# Mutational analysis of a minibinder against Para-Rep C1

The target was Para-Rep C1, a CRESS-DNA virus Rep endonuclease domain from Faba bean necrotic yellows C1 alphasatellite. Its binding site spanned several strands and the neighbouring helices and loops.

Target sequence: MACSNWVFTRNFQGALPLLSFDERVQYAVWQHERGTHDHIQGVIQLKKKARFSTVKEIIGGNPHVEKMKGTIEEASAYVQKEETRVAGPWSYGDL

Starting 78-residue minibinder: SVSARARRMLREARAEARRTGRPLADVLNDRAAALMEAFEETGDPELDRLHRRLSRRYSIEVNGQPSDATKDDPDDDQ

Co-folded model of the target and the binder:
Amino acid sequence: MACSNWVFTRNFQGALPLLSFDERVQYAVWQHERGTHDHIQGVIQLKKKARFSTVKEIIGGNPHVEKMKGTIEEASAYVQKEETRVAGPWSYGDL
Amino acid sequence: SVSARARRMLREARAEARRTGRPLADVLNDRAAALMEAFEETGDPELDRLHRRLSRRYSIEVNGQPSDATKDDPDDDQ
Repeated sequence: MACSNWVFTRNFQGALPLLSFDERVQYAVWQHERGTHDHIQGVIQLKKKARFSTVKEIIGGNPHVEKMKGTIEEASAYVQKEETRVAGPWSYGDL
Repeated sequence: SVSARARRMLREARAEARRTGRPLADVLNDRAAALMEAFEETGDPELDRLHRRLSRRYSIEVNGQPSDATKDDPDDDQ
């Protein structure tokens, strides 16, 4: 079950959550989107494979996380779509 | 089948959301997390597939469309 690349969503109400990461994360990109609800949509690539619970702890805020199916490059581009963007994108680290 | 089980779980999540007033997305997130935790403990591939099915519905509820990871998975709302 452990993998290094994840897609996440943080549904929120009120103030936009501020995300910060540490040395466990190789790369992350995220943005504020508004579909039916305000949410943060993002991708995260860890330096080492991690379990589900660890990934949730790294992101914070009880996020919904899924294993990434495509490449990190494809997922990163998808997360950065202007069509649904309210604010961002923001990033950490490098591919 | 995984599809029949997923449909039942979605019906149960909707019923909980209506009964409690919680957003369906929050109920789905909690139940999807439980499936993934159980998958990590047991290795049962059915739990991984059920997690993907609930995750597909979660993304539709929040984003209006399924995520890339589940976009090709079956629609369980039928």

Initially, the binder's second helix lay against target Phe52, its third helix crossed target Thr9, His64 and Glu66, and the following loop reached target Tyr78. All structures and binding changes described here were computed, not observed experimentally. Each step mutated the best design so far, termed the parent.

## Gln65Val/Asp68Val/Thr70Arg

Gln65Val/Asp68Val/Thr70Arg was predicted to leave the binder about as potent as the parent. Arg70 formed a salt bridge with target Glu66, but neither valine made steady contact, and binder Asp48 lost its bridge to target Lys67. Gains and losses may have cancelled, and the parent was retained.

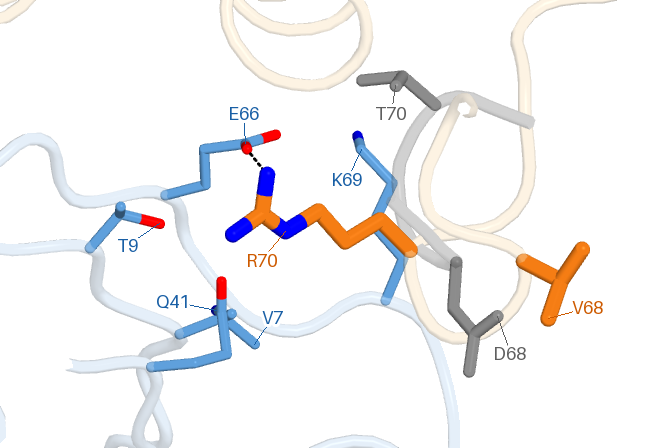
Thr70Arg and Asp68Val near target Val7, Glu66 and Lys69, with the old binder overlaid on the new pose (old side chains gray, new orange, target blue). The close-ups each come from a single predicted structure, whose polar contacts are dashed; the description keeps to bonds found in a majority of the models.

## Phe39Tyr/Tyr58Phe/Asn63Leu

The computed effect of Phe39Tyr/Tyr58Phe/Asn63Leu was neutral, so the parent stood. Phe58 packed against target Thr9 and His64 as tyrosine had, suggesting that the hydroxyl was dispensable. Leu63 stayed against target His39 but gave up the asparagine's hydrogen bonds, while Tyr39 settled against target Met1.

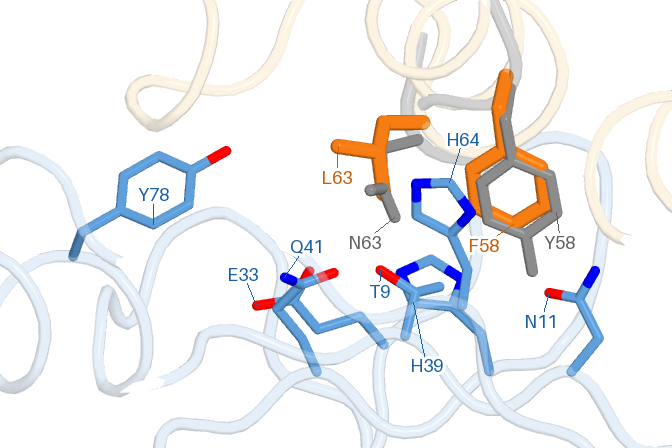
Asn63Leu and Tyr58Phe near target Thr9, His39, Gln41 and His64.

## His51Ile/Asn63Leu/Ala69Trp

Incorporating His51Ile/Asn63Leu/Ala69Trp reduced predicted affinity, and the variant was dropped. Trp69 reached target Val7, Gln41, Glu66 and Tyr78, but Ile51 made no steady contact. Binder Asp48 lost its salt bridge, and Ser55 its packing against target Glu66. Accommodating the bulky indole may have disturbed existing interactions.

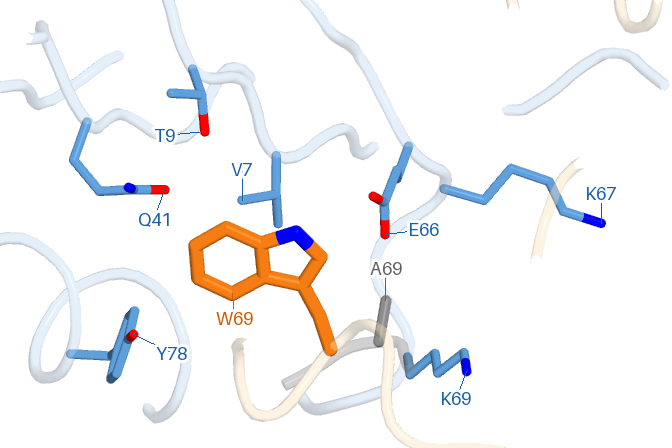
Ala69Trp among target Val7, Gln41, Glu66 and Tyr78.

## Asp48Val/Tyr58Lys/Ala69Gln

For Asp48Val/Tyr58Lys/Ala69Gln, the predicted verdict was a severely impaired binder, which was discarded. The complex could not be modelled reliably, leaving the new contacts unknown. Plausible causes included removing the carboxylate paired with target Lys67 and replacing the ring over target Thr9 and His64 with a flexible, charged chain.

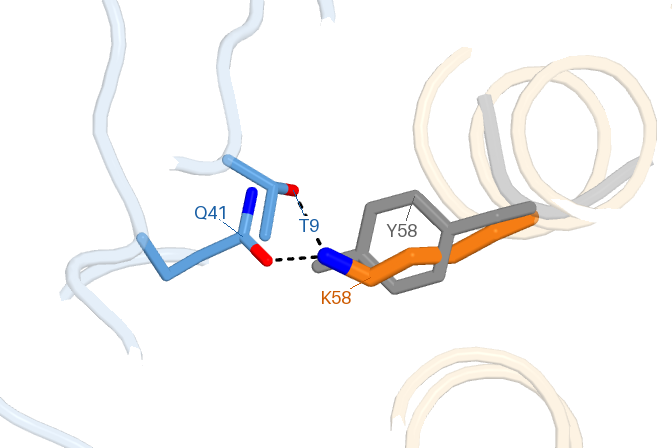
Tyr58Lys near target Thr9 and Gln41, with the old binder overlaid on the new pose.

## Tyr58Phe/Asp68Tyr

Tyr58Phe/Asp68Tyr was predicted to render the binder more potent, and this variant became the parent. Whereas Asp68 had rested against target Tyr78, Tyr68 also packed against and hydrogen-bonded to target Glu74, an acid that aspartate would tend to repel. Phe58 preserved the earlier packing, making Tyr68 the likelier contributor, although it was not tested alone.

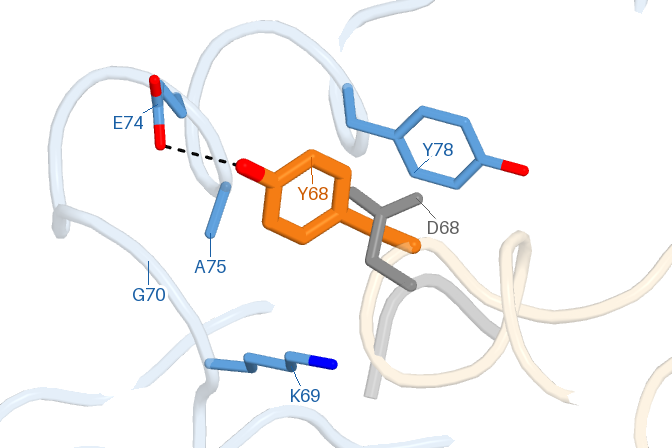
Asp68Tyr beside target Lys69, Glu74 and Tyr78.

## Asp48Glu/His51Phe/Asn63Ala

The modelled effect of Asp48Glu/His51Phe/Asn63Ala was an improvement, and all three mutations were carried forward. Phe51 exchanged histidine's hydrogen bond to the target Val65 backbone for packing against target Phe52 and His64, while still touching Glu66. This aromatic cluster may have outweighed the loss of the salt bridge at binder position 48 and the weaker contact of Ala63 with target His39.

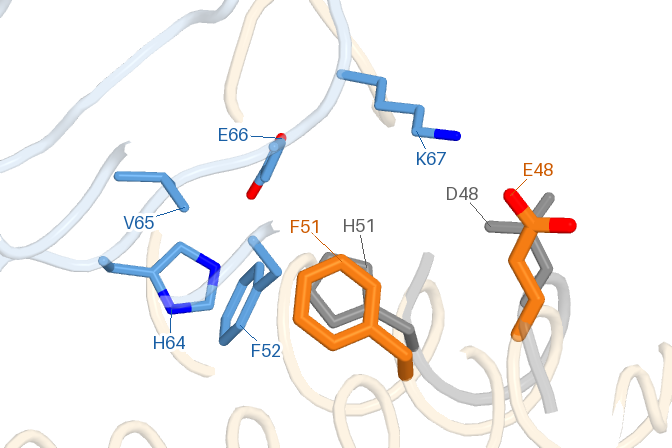
His51Phe and Asp48Glu near target Phe52, His64, Glu66 and Lys67.

## Phe58Ser/Thr70Asn

Introducing Phe58Ser/Thr70Asn sharply reduced predicted affinity, and the parent was kept. Ser58 lost the ring's packing against target Thr9 and His64, and a new hydrogen bond from Asn70 to target Glu66 evidently did not compensate. Together with the earlier lysine variant, this suggested that binder position 58 needed its aromatic surface.

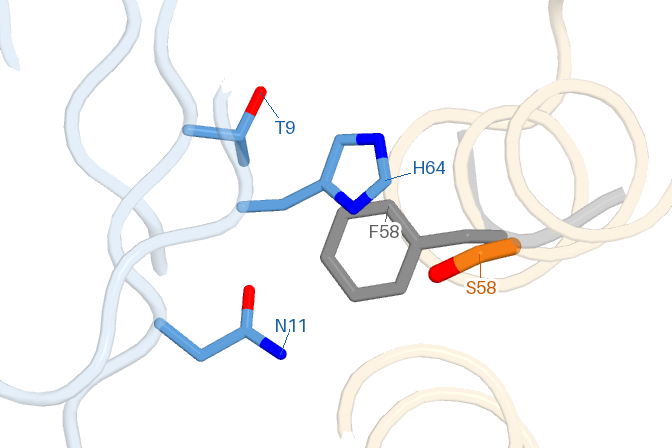
Phe58Ser opposite target Thr9, Asn11 and His64.

## Glu46Arg/Lys71Ala

The Glu46Arg/Lys71Ala variant was computed to be an equivalent binder and was not adopted. Neither position touched the target steadily before or after mutation, which probably explained the tolerance of altered charge.

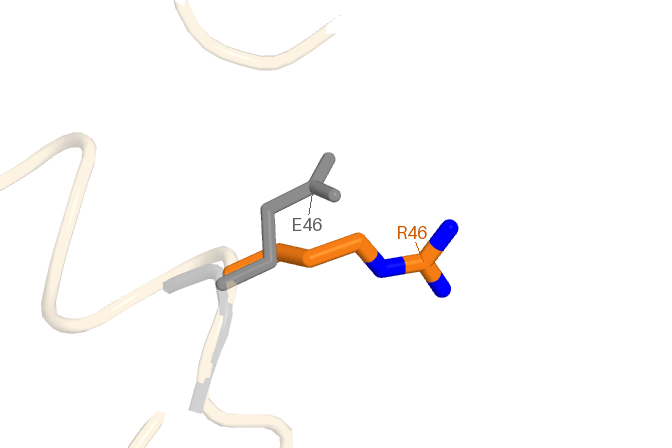
Glu46Arg, with no target residue near enough to be drawn.

## Glu37Arg/Ser59His

Glu37Arg/Ser59His left predicted potency essentially unchanged, and the parent remained. His59 gained a hydrogen bond to target Glu66. Possibly offsetting this, binder positions 37 and 40 stopped packing against target Phe52, and Glu40 lost its salt bridge to target Arg51.

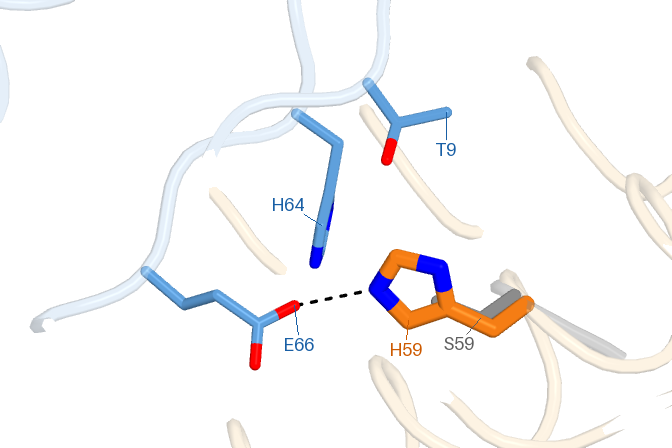
Ser59His near target Thr9, His64 and Glu66.

## Val62Leu/Tyr68Leu

The predicted effect of Val62Leu/Tyr68Leu was a reduction in binding, so neither mutation was kept. Leu62 preserved valine's contacts and added target Thr9. Leu68 still met target Tyr78 but lost the packing against Lys69 and the hydrogen bond to Glu74, pointing tentatively to the value of tyrosine's reach and hydroxyl.

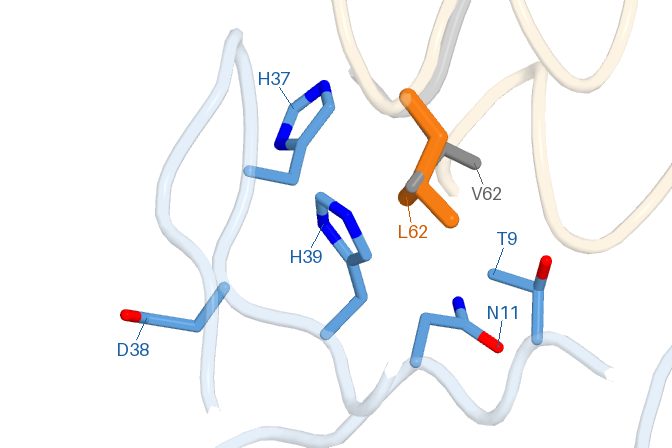
Val62Leu among target Thr9, Asn11, His37 and His39.

## Ala25Tyr/Glu41Trp

Incorporating Ala25Tyr/Glu41Trp slightly raised predicted affinity, giving a new parent. Ala25 had only grazed target Asn11, whereas the larger Tyr25 lay against both Asn11 and His37. Trp41 found no steady partner. Losses elsewhere, including the bridge from binder Glu40 to target Arg51, may have limited the gain.

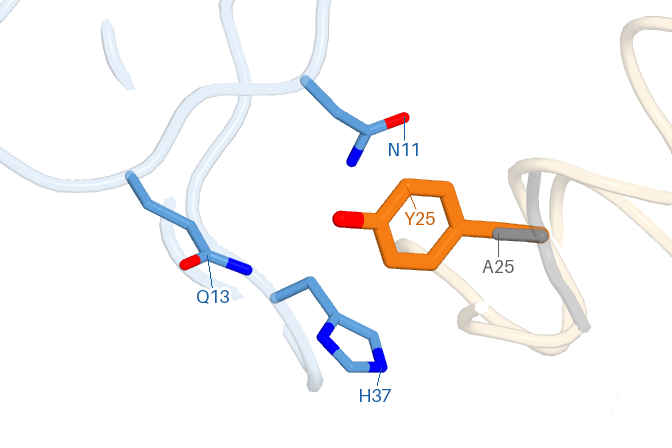
Ala25Tyr beside target Asn11, Gln13 and His37.

## Phe51Arg/Ser67Gly

For Phe51Arg/Ser67Gly, the computed verdict was an impaired binder, and the parent stood. Arg51 formed a salt bridge with target Glu66 but abandoned the packing against Phe52 and His64. Gly67 lost serine's hydrogen bond to target Glu66 and may have loosened the binder's loop, so either mutation could have been responsible.

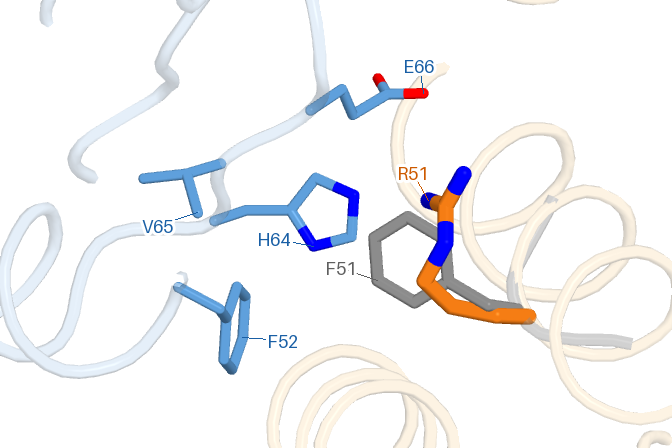
Phe51Arg near target Phe52, His64 and Glu66.

## Tyr25Val/Phe51Ser

Tyr25Val/Phe51Ser was predicted to leave the binder about equally potent and was not carried forward. Val25 kept contact with target His37 but not Asn11, and Ser51 made no steady contact. The restored bridge from binder Glu40 to target Arg51 may have compensated, but the contacts did not fully explain this tolerance. Phe51 was apparently not indispensable.

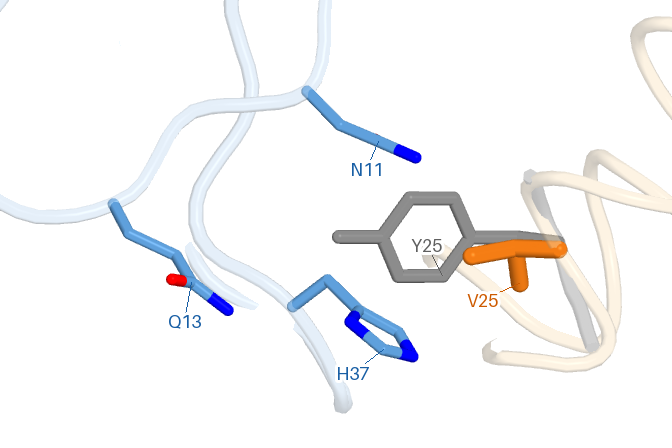
Tyr25Val beside target Asn11, Gln13 and His37.

## Phe51Gln/Ala63Met

The modelled effect of Phe51Gln/Ala63Met was weaker binding, and the variant was set aside. Gln51 merely brushed target His64, Met63 gained no firm contact despite its length, and binder Tyr68 lost its packing against target Tyr78. Because serine had been tolerated at position 51, loss of that ring was an incomplete explanation.

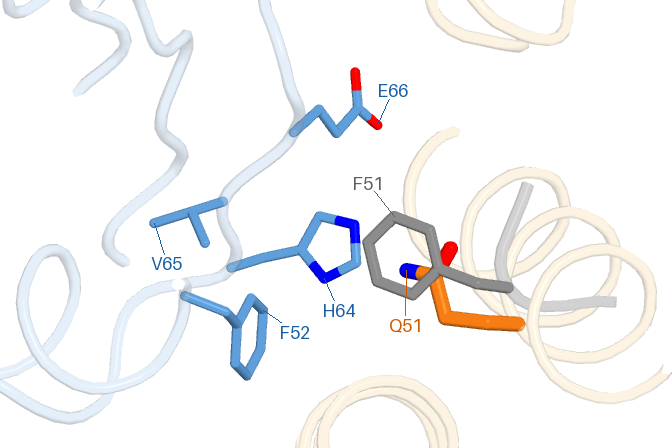
Phe51Gln near target Phe52, His64 and Glu66.

## Arg14Ile/Pro23Asp

Introducing Arg14Ile/Pro23Asp lowered predicted affinity, and the parent was retained. Position 14 remained outside the interface, while Asp23 gained a hydrogen bond to target Gln13. Binder Tyr25 left target His37 for hydrogen bonds to the target backbone, and binder Asp30 lost its bond to target Asn62. Removing the rigid proline may have altered how the second helix was presented.

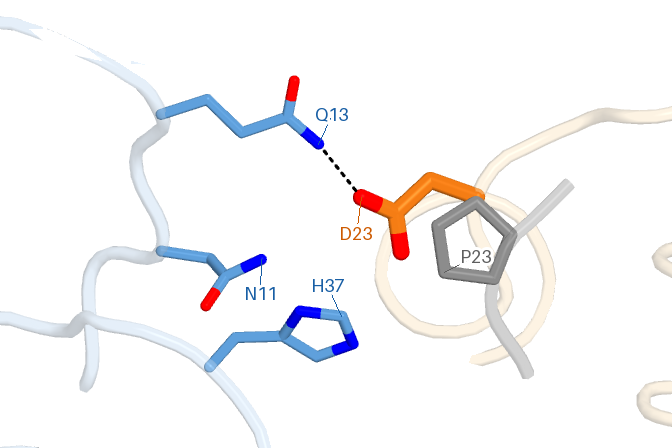
Pro23Asp near target Asn11, Gln13 and His37.

## The final design and the target's preferences

The best design carried Ala25Tyr/Glu41Trp/Asp48Glu/His51Phe/Tyr58Phe/Asn63Ala/Asp68Tyr. It was predicted to bind far better than the starting design, with a confidently modelled interface.

Final sequence: SVSARARRMLREARAEARRTGRPLYDVLNDRAAALMEAFEWTGDPELERLFRRLSRRFSIEVAGQPSYATKDDPDDDQ

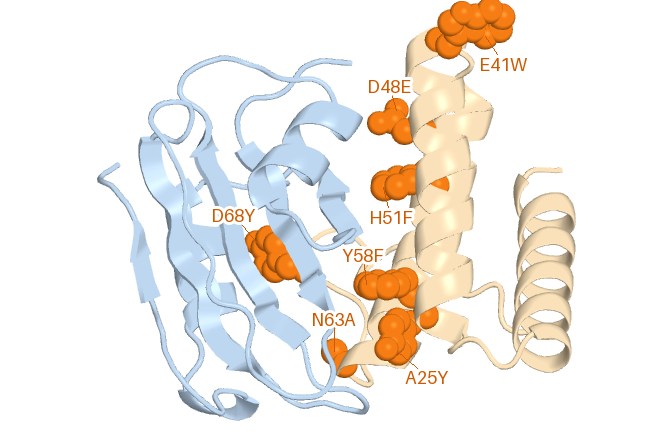
The final complex, with the target pale blue, the binder pale orange and mutated side chains as orange spheres.

The predictions favoured an aromatic ring at binder position 58, over target Thr9 and His64, and tyrosine at 68, against target Tyr78. Support was weaker for phenylalanine at 51, beside target Phe52 and His64, and tyrosine at 25, against target Asn11 and His37. No mutation was tested singly, so these assignments remained inferences.

Around these rings, binder Ala33, Met36, Glu37 and Glu40 supplied aliphatic surface for target Phe52, and Val62 made backbone hydrogen bonds with target Thr36 and His37. Short polar side chains at binder positions 29, 30, 55 and 67 provided hydrogen bonds to target Asn62, His64 and Glu66. In the final model, binder Glu48 paired with target Lys67, as the original aspartate had.

The predictions argued most strongly against small or charged residues at binder position 58, and more tentatively against arginine or glutamine at 51, leucine at 68, tryptophan at 69 and replacement of Pro23. Overall, they favoured extending aromatic packing over trading it for an additional polar contact.